The target was a bacterial ABM domain-containing protein.

Target sequence: MYTRNVRIKLRANSAPEFSRILAEEIIPLLRKQVGFQDEITLVAAKRNEAIAISFWDNQVNADAYNHVAYLDVLRALSKVVESMPIVETFELVDSTFHEIAASAA

Starting nanobody, numbered sequentially along the chain: EVQLVESGGGLVQPGGSLRLSCAASGRTYSIEIAGWFRQAPGKGRELVASIRWSDGYTYYPDSVEGRFTISRDNAKRMVYLQMNSLRAEDTAVYYCAAQYKVSSHRSEEYWGQGTQVTVSS

Co-folded model of the target and the binder:
């Protein structure tokens, strides 16, 4: 299993709007992507930061998302970000979430 | 070390045009995405154009779509922003930014110093 860790610098006071865009536009788009497993999104509102972690069955499907659909995500976020989100990828080694841990085997 | 240097800012009348340039120098890592942000006085920074380096796919917010065009020259490692039909609300400092792939699993972001664009009659 493969993760995309996206670090986001938010514009001041944009965390509520970011959360709305995430729930209404981004999560529905992610659920349609081949190989998408889950999403964990963390917000540090006082620091205007967010970390979005998406889980993918394999690297090929995560890379296809990056090539095709991720720019639509950037468009949705354009009004709430101060910089381009920074993407880092990892192989999933272990997780205590039931569905994620079962997929890693 | 990667460096981005903008040029082409200045004073222009409403309805006028400017072309911003951004020269990338330093390490030869692959550029993944390049873009332009702007920051008006008292406002947060906002994205105004981006381009994916590999295939040239572009994005613009509604506020500038049809008026601004981002392009790149891979051989010269240049990013351009053509700004047409400029309005007073386009007055801002414009920043070039680029995201480089520094390893198979990590990207890093670099910024220019900014160039002032002023649209005034």
């Amino acid at each position: 299993m493969y993760t995309r860790n996206v670090r986001i610098k938010l514009r001041a006071n944009s965390a509520p709007e970011f959360s709305r865009i995430l729930a209404e536009e981004i999560i529905p788009l992610l659920r349609k992507q081949v190989g998408f497993q889950d999403e964990i999104t963390l917000v540090a509102a006082k620091r205007n930061e967010a970390i979005a972690i998406s889980f993918w069955d394999n690297q090929v499907n995560a890379d296809a998302y990056n090539h095709v659909a991720y720019l639509d995500v950037l468009r949705a976020l354009s009004k709430v970000v101060e910089s381009m989100p920074i993407v880092e990828t990892f192989e999933l080694v272990d997780s205590t979430f039931h569905e994620i841990a079962a997929s890693a085997a | 070390e990667v460096q981005l240097v903008e040029s082409g800012g200045g004073l222009v009348q409403p309805g006028g045009s400017l072309r911003l340039s951004c020269a990338a120098s330093g390490r030869t890592y692959s550029i993944e995405i390049a873009g332009w942000f702007r920051q008006a006085p008292g406002k947060g920074r906002e994205l105004v154009a981006s381009i994916r380096w590999s295939d040239g796919y572009t994005y613009y917010p509604d506020s500038v779509e049809g008026r601004f065009t981002i392009s790149r020259d891979n051989a010269k490692r240049m990013v351009y922003l053509q700004m047409n039909s400029l309005r007073a609300e386009d007055t801002a400092v414009y920043y070039c930014a680029a995201q480089y792939k520094v390893s198979s699993h990590r990207s890093e972001e670099y910024w220019g110093q900014g160039t002032q664009v002023t649209v005034s009659s």

Every structure and every verdict on binding in this account was computed rather than measured.

The first mutant changed Asp55 to Gly in the binder's CDR2, where the aspartate had no steady contact with the target. Predicted binding suffered, and the starting design remained the parent sequence. The mutant could not be placed on the target with confidence. No lost contact explained this, although glycine may have made the loop too flexible.

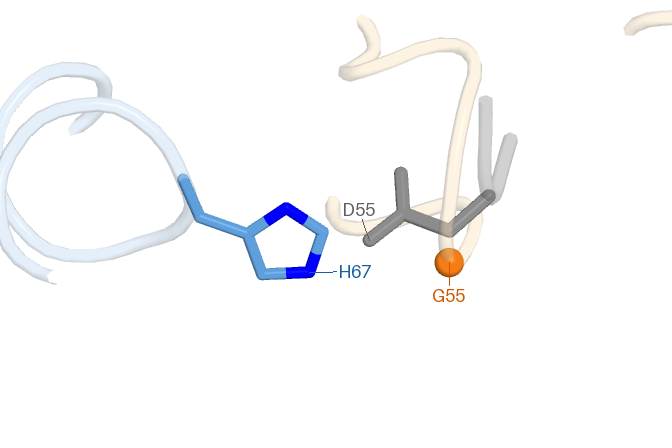
Asp55 to Gly near target His67, with the old side chain in gray, the new one in orange and the target in blue. These views use one predicted model apiece and draw its polar contacts as dashes; only those that persist from model to model count as bonds in the text.

The second mutant combined His105 to Gln with Ser107 to Trp in CDR3. Both original residues paired with a target strand through backbone hydrogen bonds, His105 with Thr89 and Ser107 with Val87, and the histidine made a further bond to Thr89. The computed result was a wash, and neither substitution was kept. Gln105 retained only the backbone bond, while Trp107 exchanged its bond for packing against Val87 and Thr89. The added surface may have offset the lost bonds.

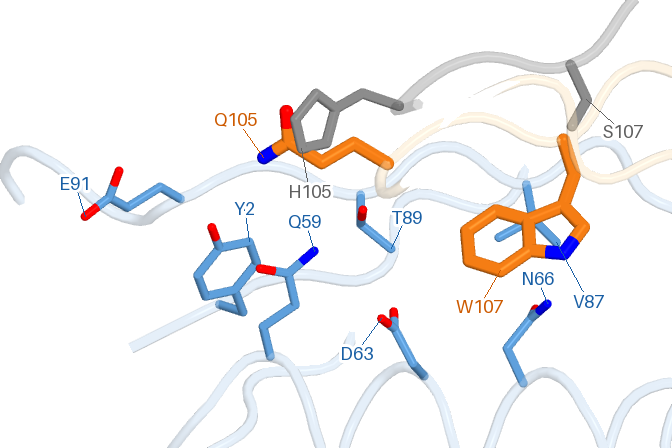
His105 to Gln and Ser107 to Trp, with target residues including Val87 and Thr89.

In CDR1, Ile33 to Leu altered a side chain that rested against Met84, in a loop of the target. This mutant was predicted to outperform the parent sequence and replaced it. Leu33 only grazed target Leu74 and Met84, but the binder's Gln99 now packed against Met84 and hydrogen-bonded to its backbone, while Ser107 lost its bond to Val87. Moving the branch point of the side chain may have let its neighbors settle better around the methionine.

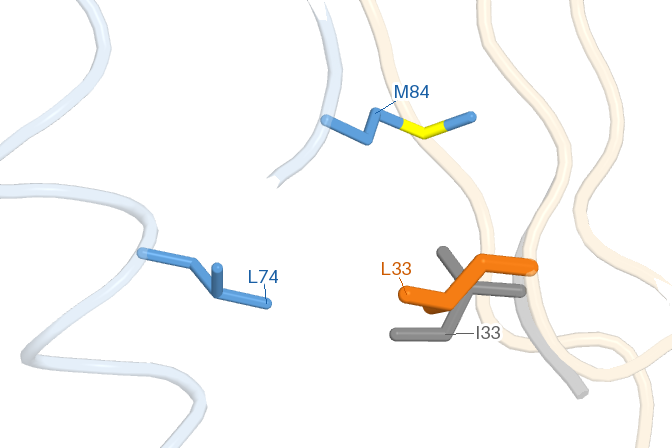
Ile33 to Leu beside target Leu74 and Met84.

Arg52 to Lys in CDR2 was tested with Glu109 to Phe in CDR3. The arginine lay against His67 and Leu71 of a target helix and bonded to the His67 backbone, while the glutamate bonded to the backbone of Met84. The model indicated a far worse binder, which was discarded. No reliable pose emerged. Lysine is shorter than arginine and phenylalanine has no polar group, so both bonds may have been lost, but the two effects could not be separated.

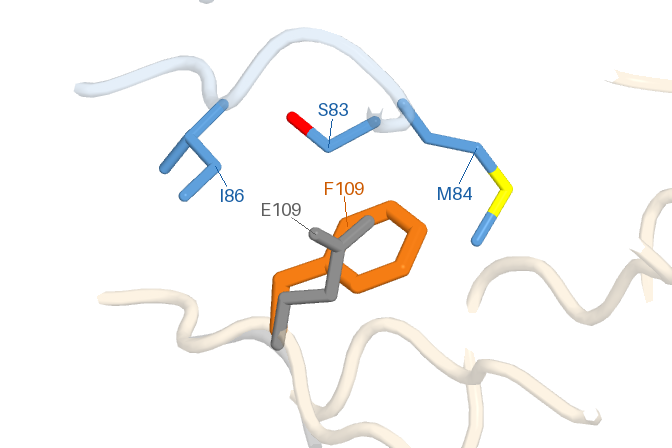
Glu109 to Phe, laid onto the parent's pose beside target Ser83, Met84 and Ile86.

Glu109 to Gln then revisited the residue bonded to the target's Met84 backbone. The calculation suggested better binding, and this mutant became the parent sequence. Gln109 preserved the hydrogen bond and also packed against Met84, although the binder's Gln99 gave up its contacts with that residue. A neutral amide is less costly to remove from water than a carboxylate, which may have suited a polar contact so close to a hydrophobic side chain.

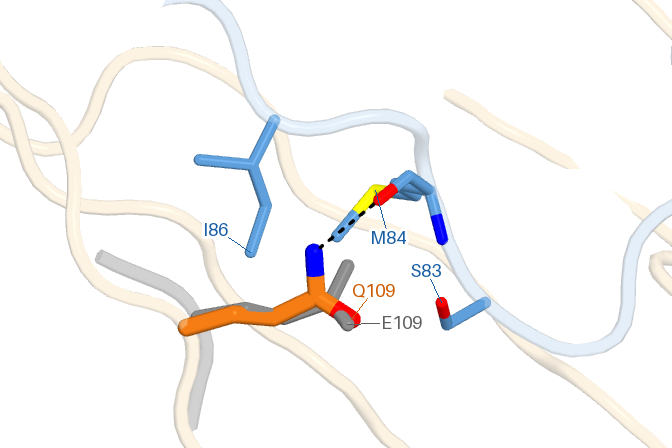
Glu109 to Gln beside target Ser83, Met84 and Ile86.

Two CDR2 substitutions followed, Ser50 to Met and Arg52 to Ile. The serine had no consistent contact, whereas the arginine bonded to the target's His67 backbone and leaned on Leu71. The mutant was predicted to bind less well than the parent sequence and was set aside. Met50 reached Leu74 and Ile52 still met Leu71, but the His67 bond disappeared. So did contacts from binder Arg45, Tyr57 and Arg106 to target Arg11, Leu71 and Glu88, respectively. Such scattered losses suggested that the pair had shifted the binder on its site.

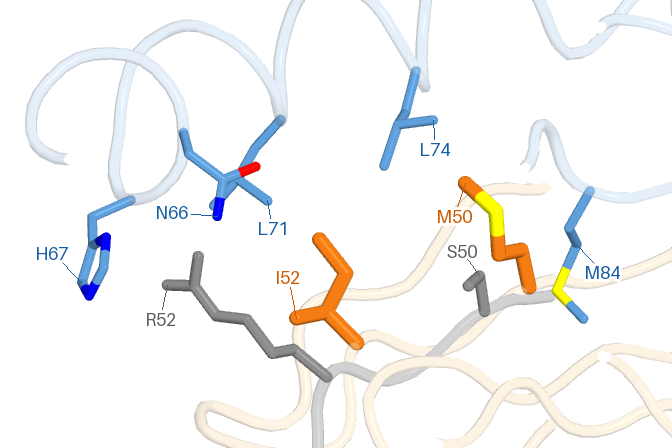
Ser50 to Met and Arg52 to Ile, with target residues including His67, Leu71 and Leu74.

The next mutant carried Gly35 to Leu in CDR1 and Arg106 to Lys in CDR3. The glycine made only slight contact with target Met84, and the arginine lay against Glu88. Predicted binding fell sharply, and the parent sequence stood. The complex had no dependable arrangement. Since lysine preserved the positive charge near Glu88, crowding of Met84 by leucine seemed the likelier cause, though it was not tested alone.

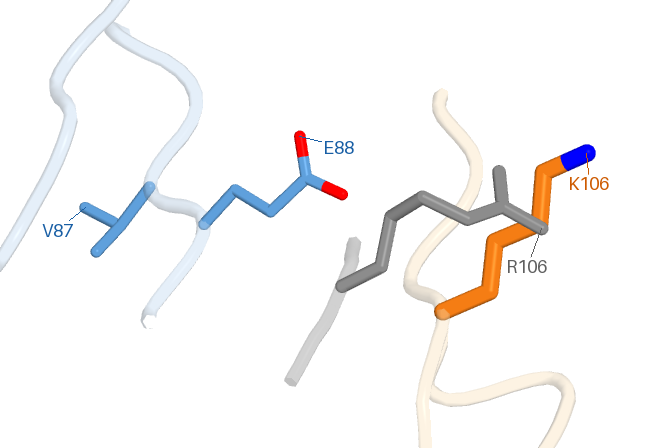
Arg106 to Lys, laid onto the parent's pose beside target Val87 and Glu88.

Gly35 to Arg was then paired with Ser50 to Arg, replacing one residue at the margin of target Met84 and another with no steady contact. A severe impairment was predicted, and both were dropped. Again the binder found no convincing position. Two long, charged side chains were probably hard to accommodate facing the hydrophobic surface around Leu74 and Met84.

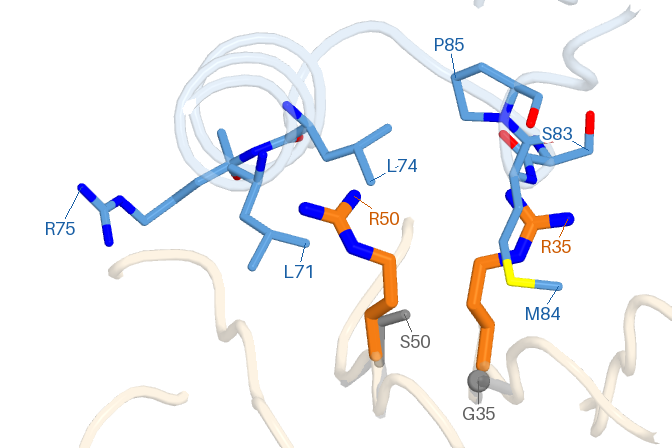
Gly35 to Arg and Ser50 to Arg, laid onto the parent's pose with target residues including Leu74 and Met84.

Within CDR3, Ala97 to Asp accompanied His105 to Arg. The alanine brushed target Met84, and the histidine was hydrogen-bonded to Thr89. In the model this mutant performed far below the parent sequence and was not retained. Its placement was too uncertain to assign contacts. Position 105 had already accepted glutamine, which cast some suspicion on burying an aspartate near the methionine, but the arginine could also have contributed.

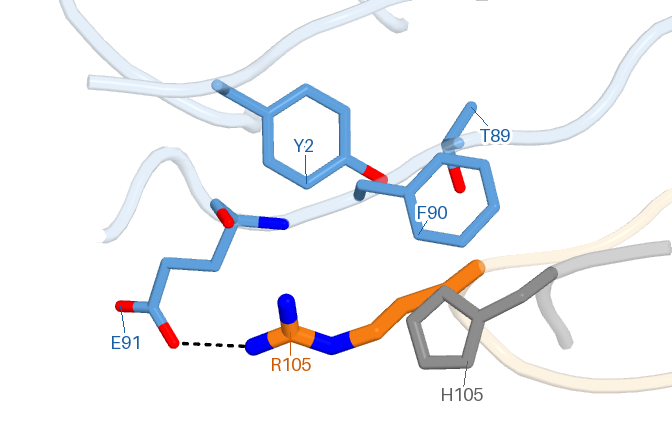
His105 to Arg, with target Tyr2, Thr89, Phe90 and Glu91.

Another mutant joined Gly35 to Gln with Ser104 to Leu in CDR3. The original residues lightly touched target Met84 and Thr89, respectively. It was predicted to be a much worse binder, and it too was abandoned. No trustworthy pose was obtained. Hydrophobic, charged and neutral polar residues at position 35 had now all accompanied the same outcome, pointing to size as the shared problem, although each had come with a second substitution.

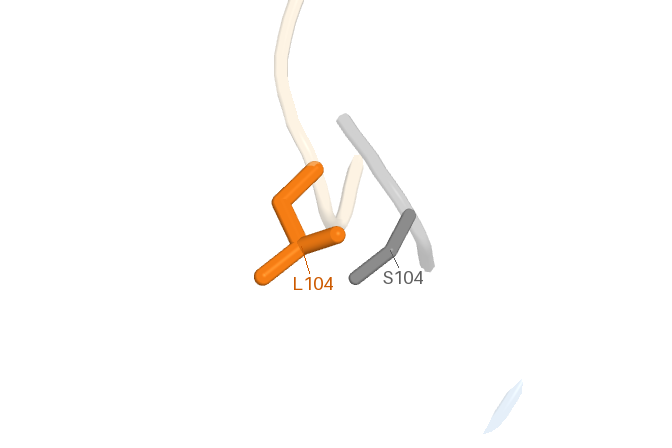
Ser104 to Leu, laid onto the parent's pose, with no target residue close enough to be drawn.

Ala98 to Val enlarged a CDR3 residue on the fringe of target Met84. The prediction suggested unchanged binding, so alanine stayed. Valine touched the methionine just as lightly, and its extra carbons apparently added nothing useful to the interface.

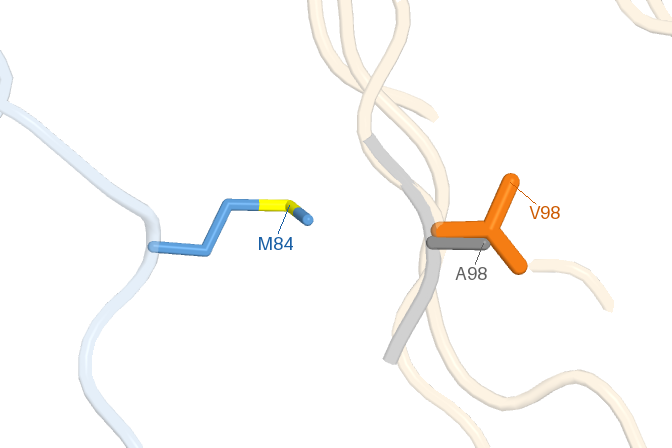
Ala98 to Val near target Met84.

Ala34 to Leu enlarged a CDR1 residue that also skirted target Met84. This mutant was expected to bind less well than the parent sequence and was rejected. Leu34 came no closer to a full contact, and the adjacent Leu33 lost the packing against Met84 that it had in this parent. The added bulk may have displaced that part of the loop.

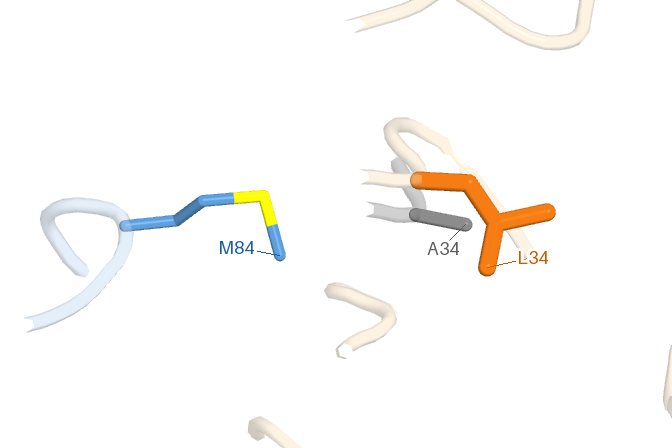
Ala34 to Leu near target Met84.

Tyr59 to Leu removed a CDR2 aromatic ring that lay against Arg75 of the target helix. Predicted binding was essentially unaffected, and tyrosine was retained. Leu59 packed against both Arg75 and Leu74, suggesting that an aliphatic side chain could cover this part of the helix about as well as a ring.

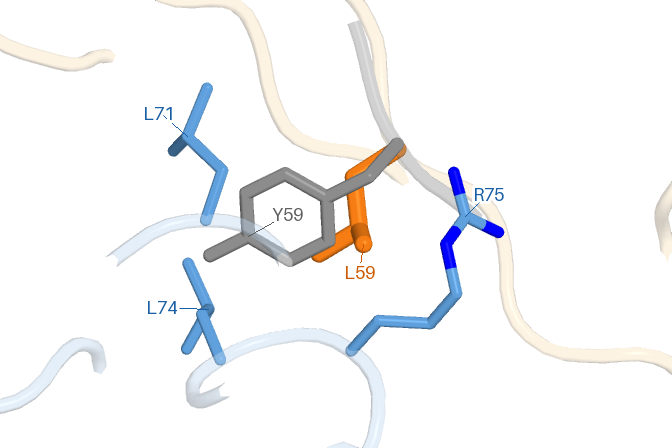
Tyr59 to Leu beside target Leu71, Leu74 and Arg75.

Gly35 to Ala was combined with His105 to Val, altering the residue that just reached target Met84 and the one bonded to Thr89. The computed effect was about neutral, and the parent sequence was unchanged. Ala35 packed against Met84, Val105 kept only the backbone bond to Thr89, and binder Ser107 regained its backbone bond to Val87. Position 35 thus appeared to have room for a methyl group. The tolerance of both valine and glutamine at 105 implied that its main chain mattered more than its ring.

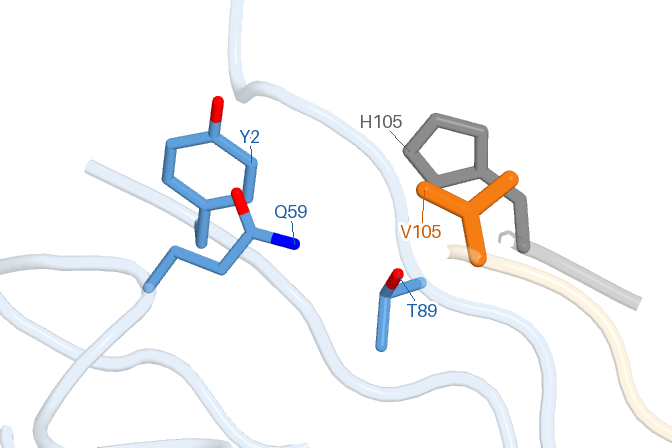
His105 to Val, with target Tyr2, Gln59 and Thr89.

In CDR2, Arg52 to Leu came with Tyr57 to Lys. Both original residues rested on target Leu71, and the arginine also bonded to the His67 backbone. The mutant was predicted to surpass the parent sequence, and both substitutions were carried forward. Leu52 lost the bond but packed against His67, Tyr70 and Leu71, while Lys57 maintained contact with Leu71. Binder Glu32 and Leu33 also closed on Tyr70, the glutamate forming a hydrogen bond, and Arg45 lost its bond to target Arg11. Recruiting Tyr70 plausibly explained the gain, though neither substitution could be credited alone. The earlier Ile52 mutant, with Met50 as its partner, had shown that a hydrophobic residue here was no guarantee.

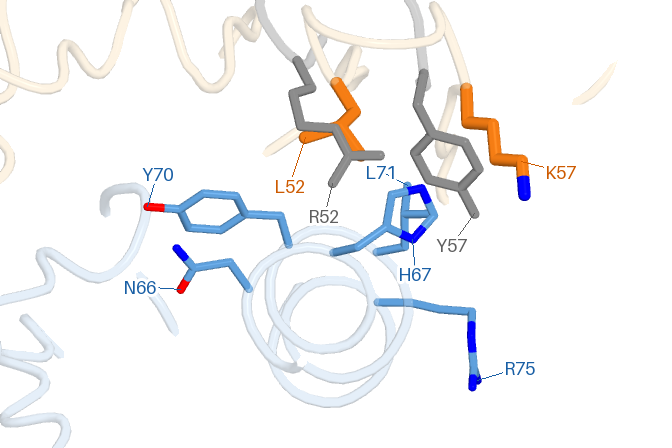
Arg52 to Leu and Tyr57 to Lys, with target residues including His67, Tyr70 and Leu71.

Ser104 to Pro changed a CDR3 residue in glancing contact with target Thr89. Modelling suggested much the same binding, and serine was kept. Proline remained equally peripheral, so the loop seemed to accept its rigidity without benefiting from it.

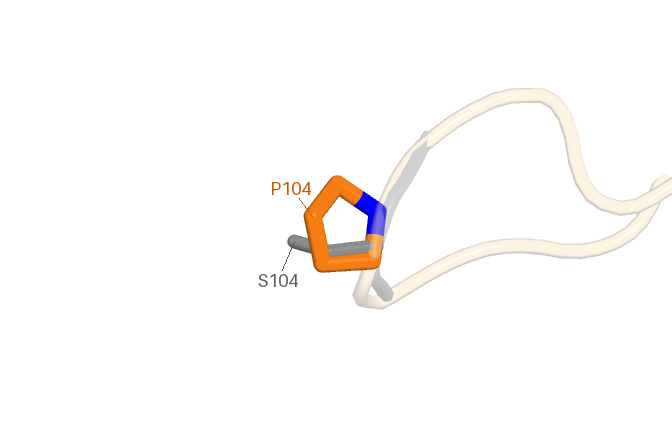
Ser104 to Pro, with no target residue close enough to be drawn.

Leu52 to Val was tested together with Ala98 to Ile. The leucine lay across target His67, Tyr70 and Leu71, while the alanine only brushed Met84. This mutant was expected to bind better than the parent sequence and took its place. Val52 retained only the Tyr70 contact, Ile98 remained marginal to Met84, and binder Asp55 now packed against His67. The shorter side chain may have let CDR2 approach the helix, or isoleucine may have supported CDR3, but the contacts did not distinguish these explanations.

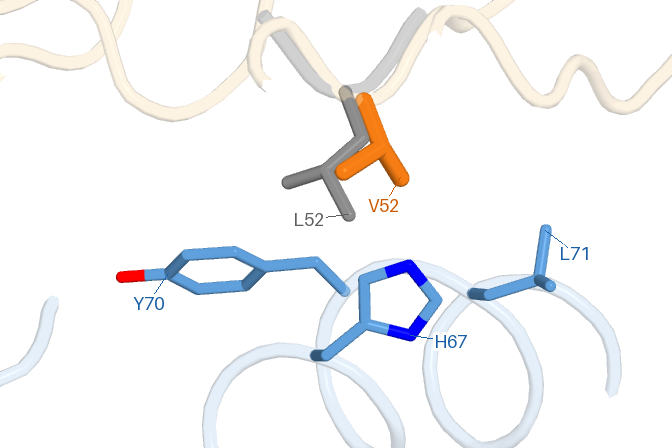
Leu52 to Val beside target His67, Tyr70 and Leu71.

That mutant was the best design overall, with a confidently modelled interface and far better predicted binding than the starting nanobody. It differed by Ile33 to Leu, Arg52 to Val, Tyr57 to Lys, Ala98 to Ile and Glu109 to Gln.

Final sequence: EVQLVESGGGLVQPGGSLRLSCAASGRTYSIELAGWFRQAPGKGRELVASIVWSDGKTYYPDSVEGRFTISRDNAKRMVYLQMNSLRAEDTAVYYCAIQYKVSSHRSEQYWGQGTQVTVSS

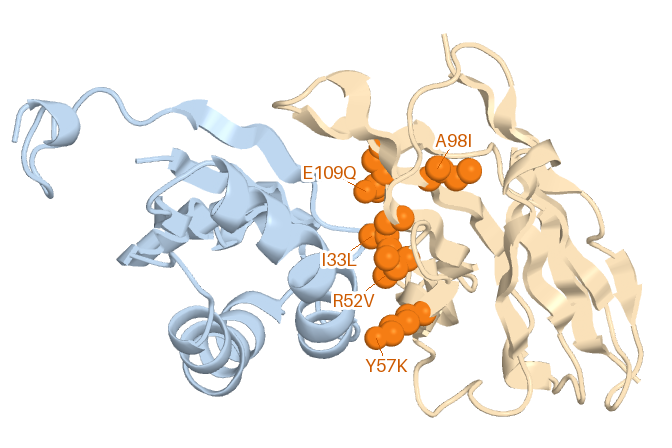
The final complex, with the target in pale blue, the binder in pale orange and the side chains that differ from the start as orange spheres.

The predictions favored a binder that enclosed target Met84 without crowding it. Leu33, Phe37 and Gln109 packed around the methionine, while framework Arg45 and Trp111 met the adjoining Glu82 and Ser83. The best-supported choices, each isolated in its own mutant, were leucine over isoleucine at binder position 33 and a neutral amide over an acid at 109.

Along the target helix, the predictions favored nonpolar packing edged by hydrogen bonds. Binder Leu33 and Val52 covered Tyr70, which also bonded to Glu32 and Gln99. Asp55 engaged His67, Lys57 lay on Leu71, Leu47 met Leu74, and Tyr59 reached Arg75 and Ser78, although leucine served about as well at 59. The target strand was held mainly by backbone pairing from binder positions 105 and 107, which tolerated varied side chains, with Arg106 against Glu88 between them.

The predictions disfavored glycine at binder position 55 and leucine at 34. With less certainty, because the substitutions came in pairs, they also argued against anything much larger than alanine at 35, long side chains at 50, aspartate at 97 and phenylalanine at 109.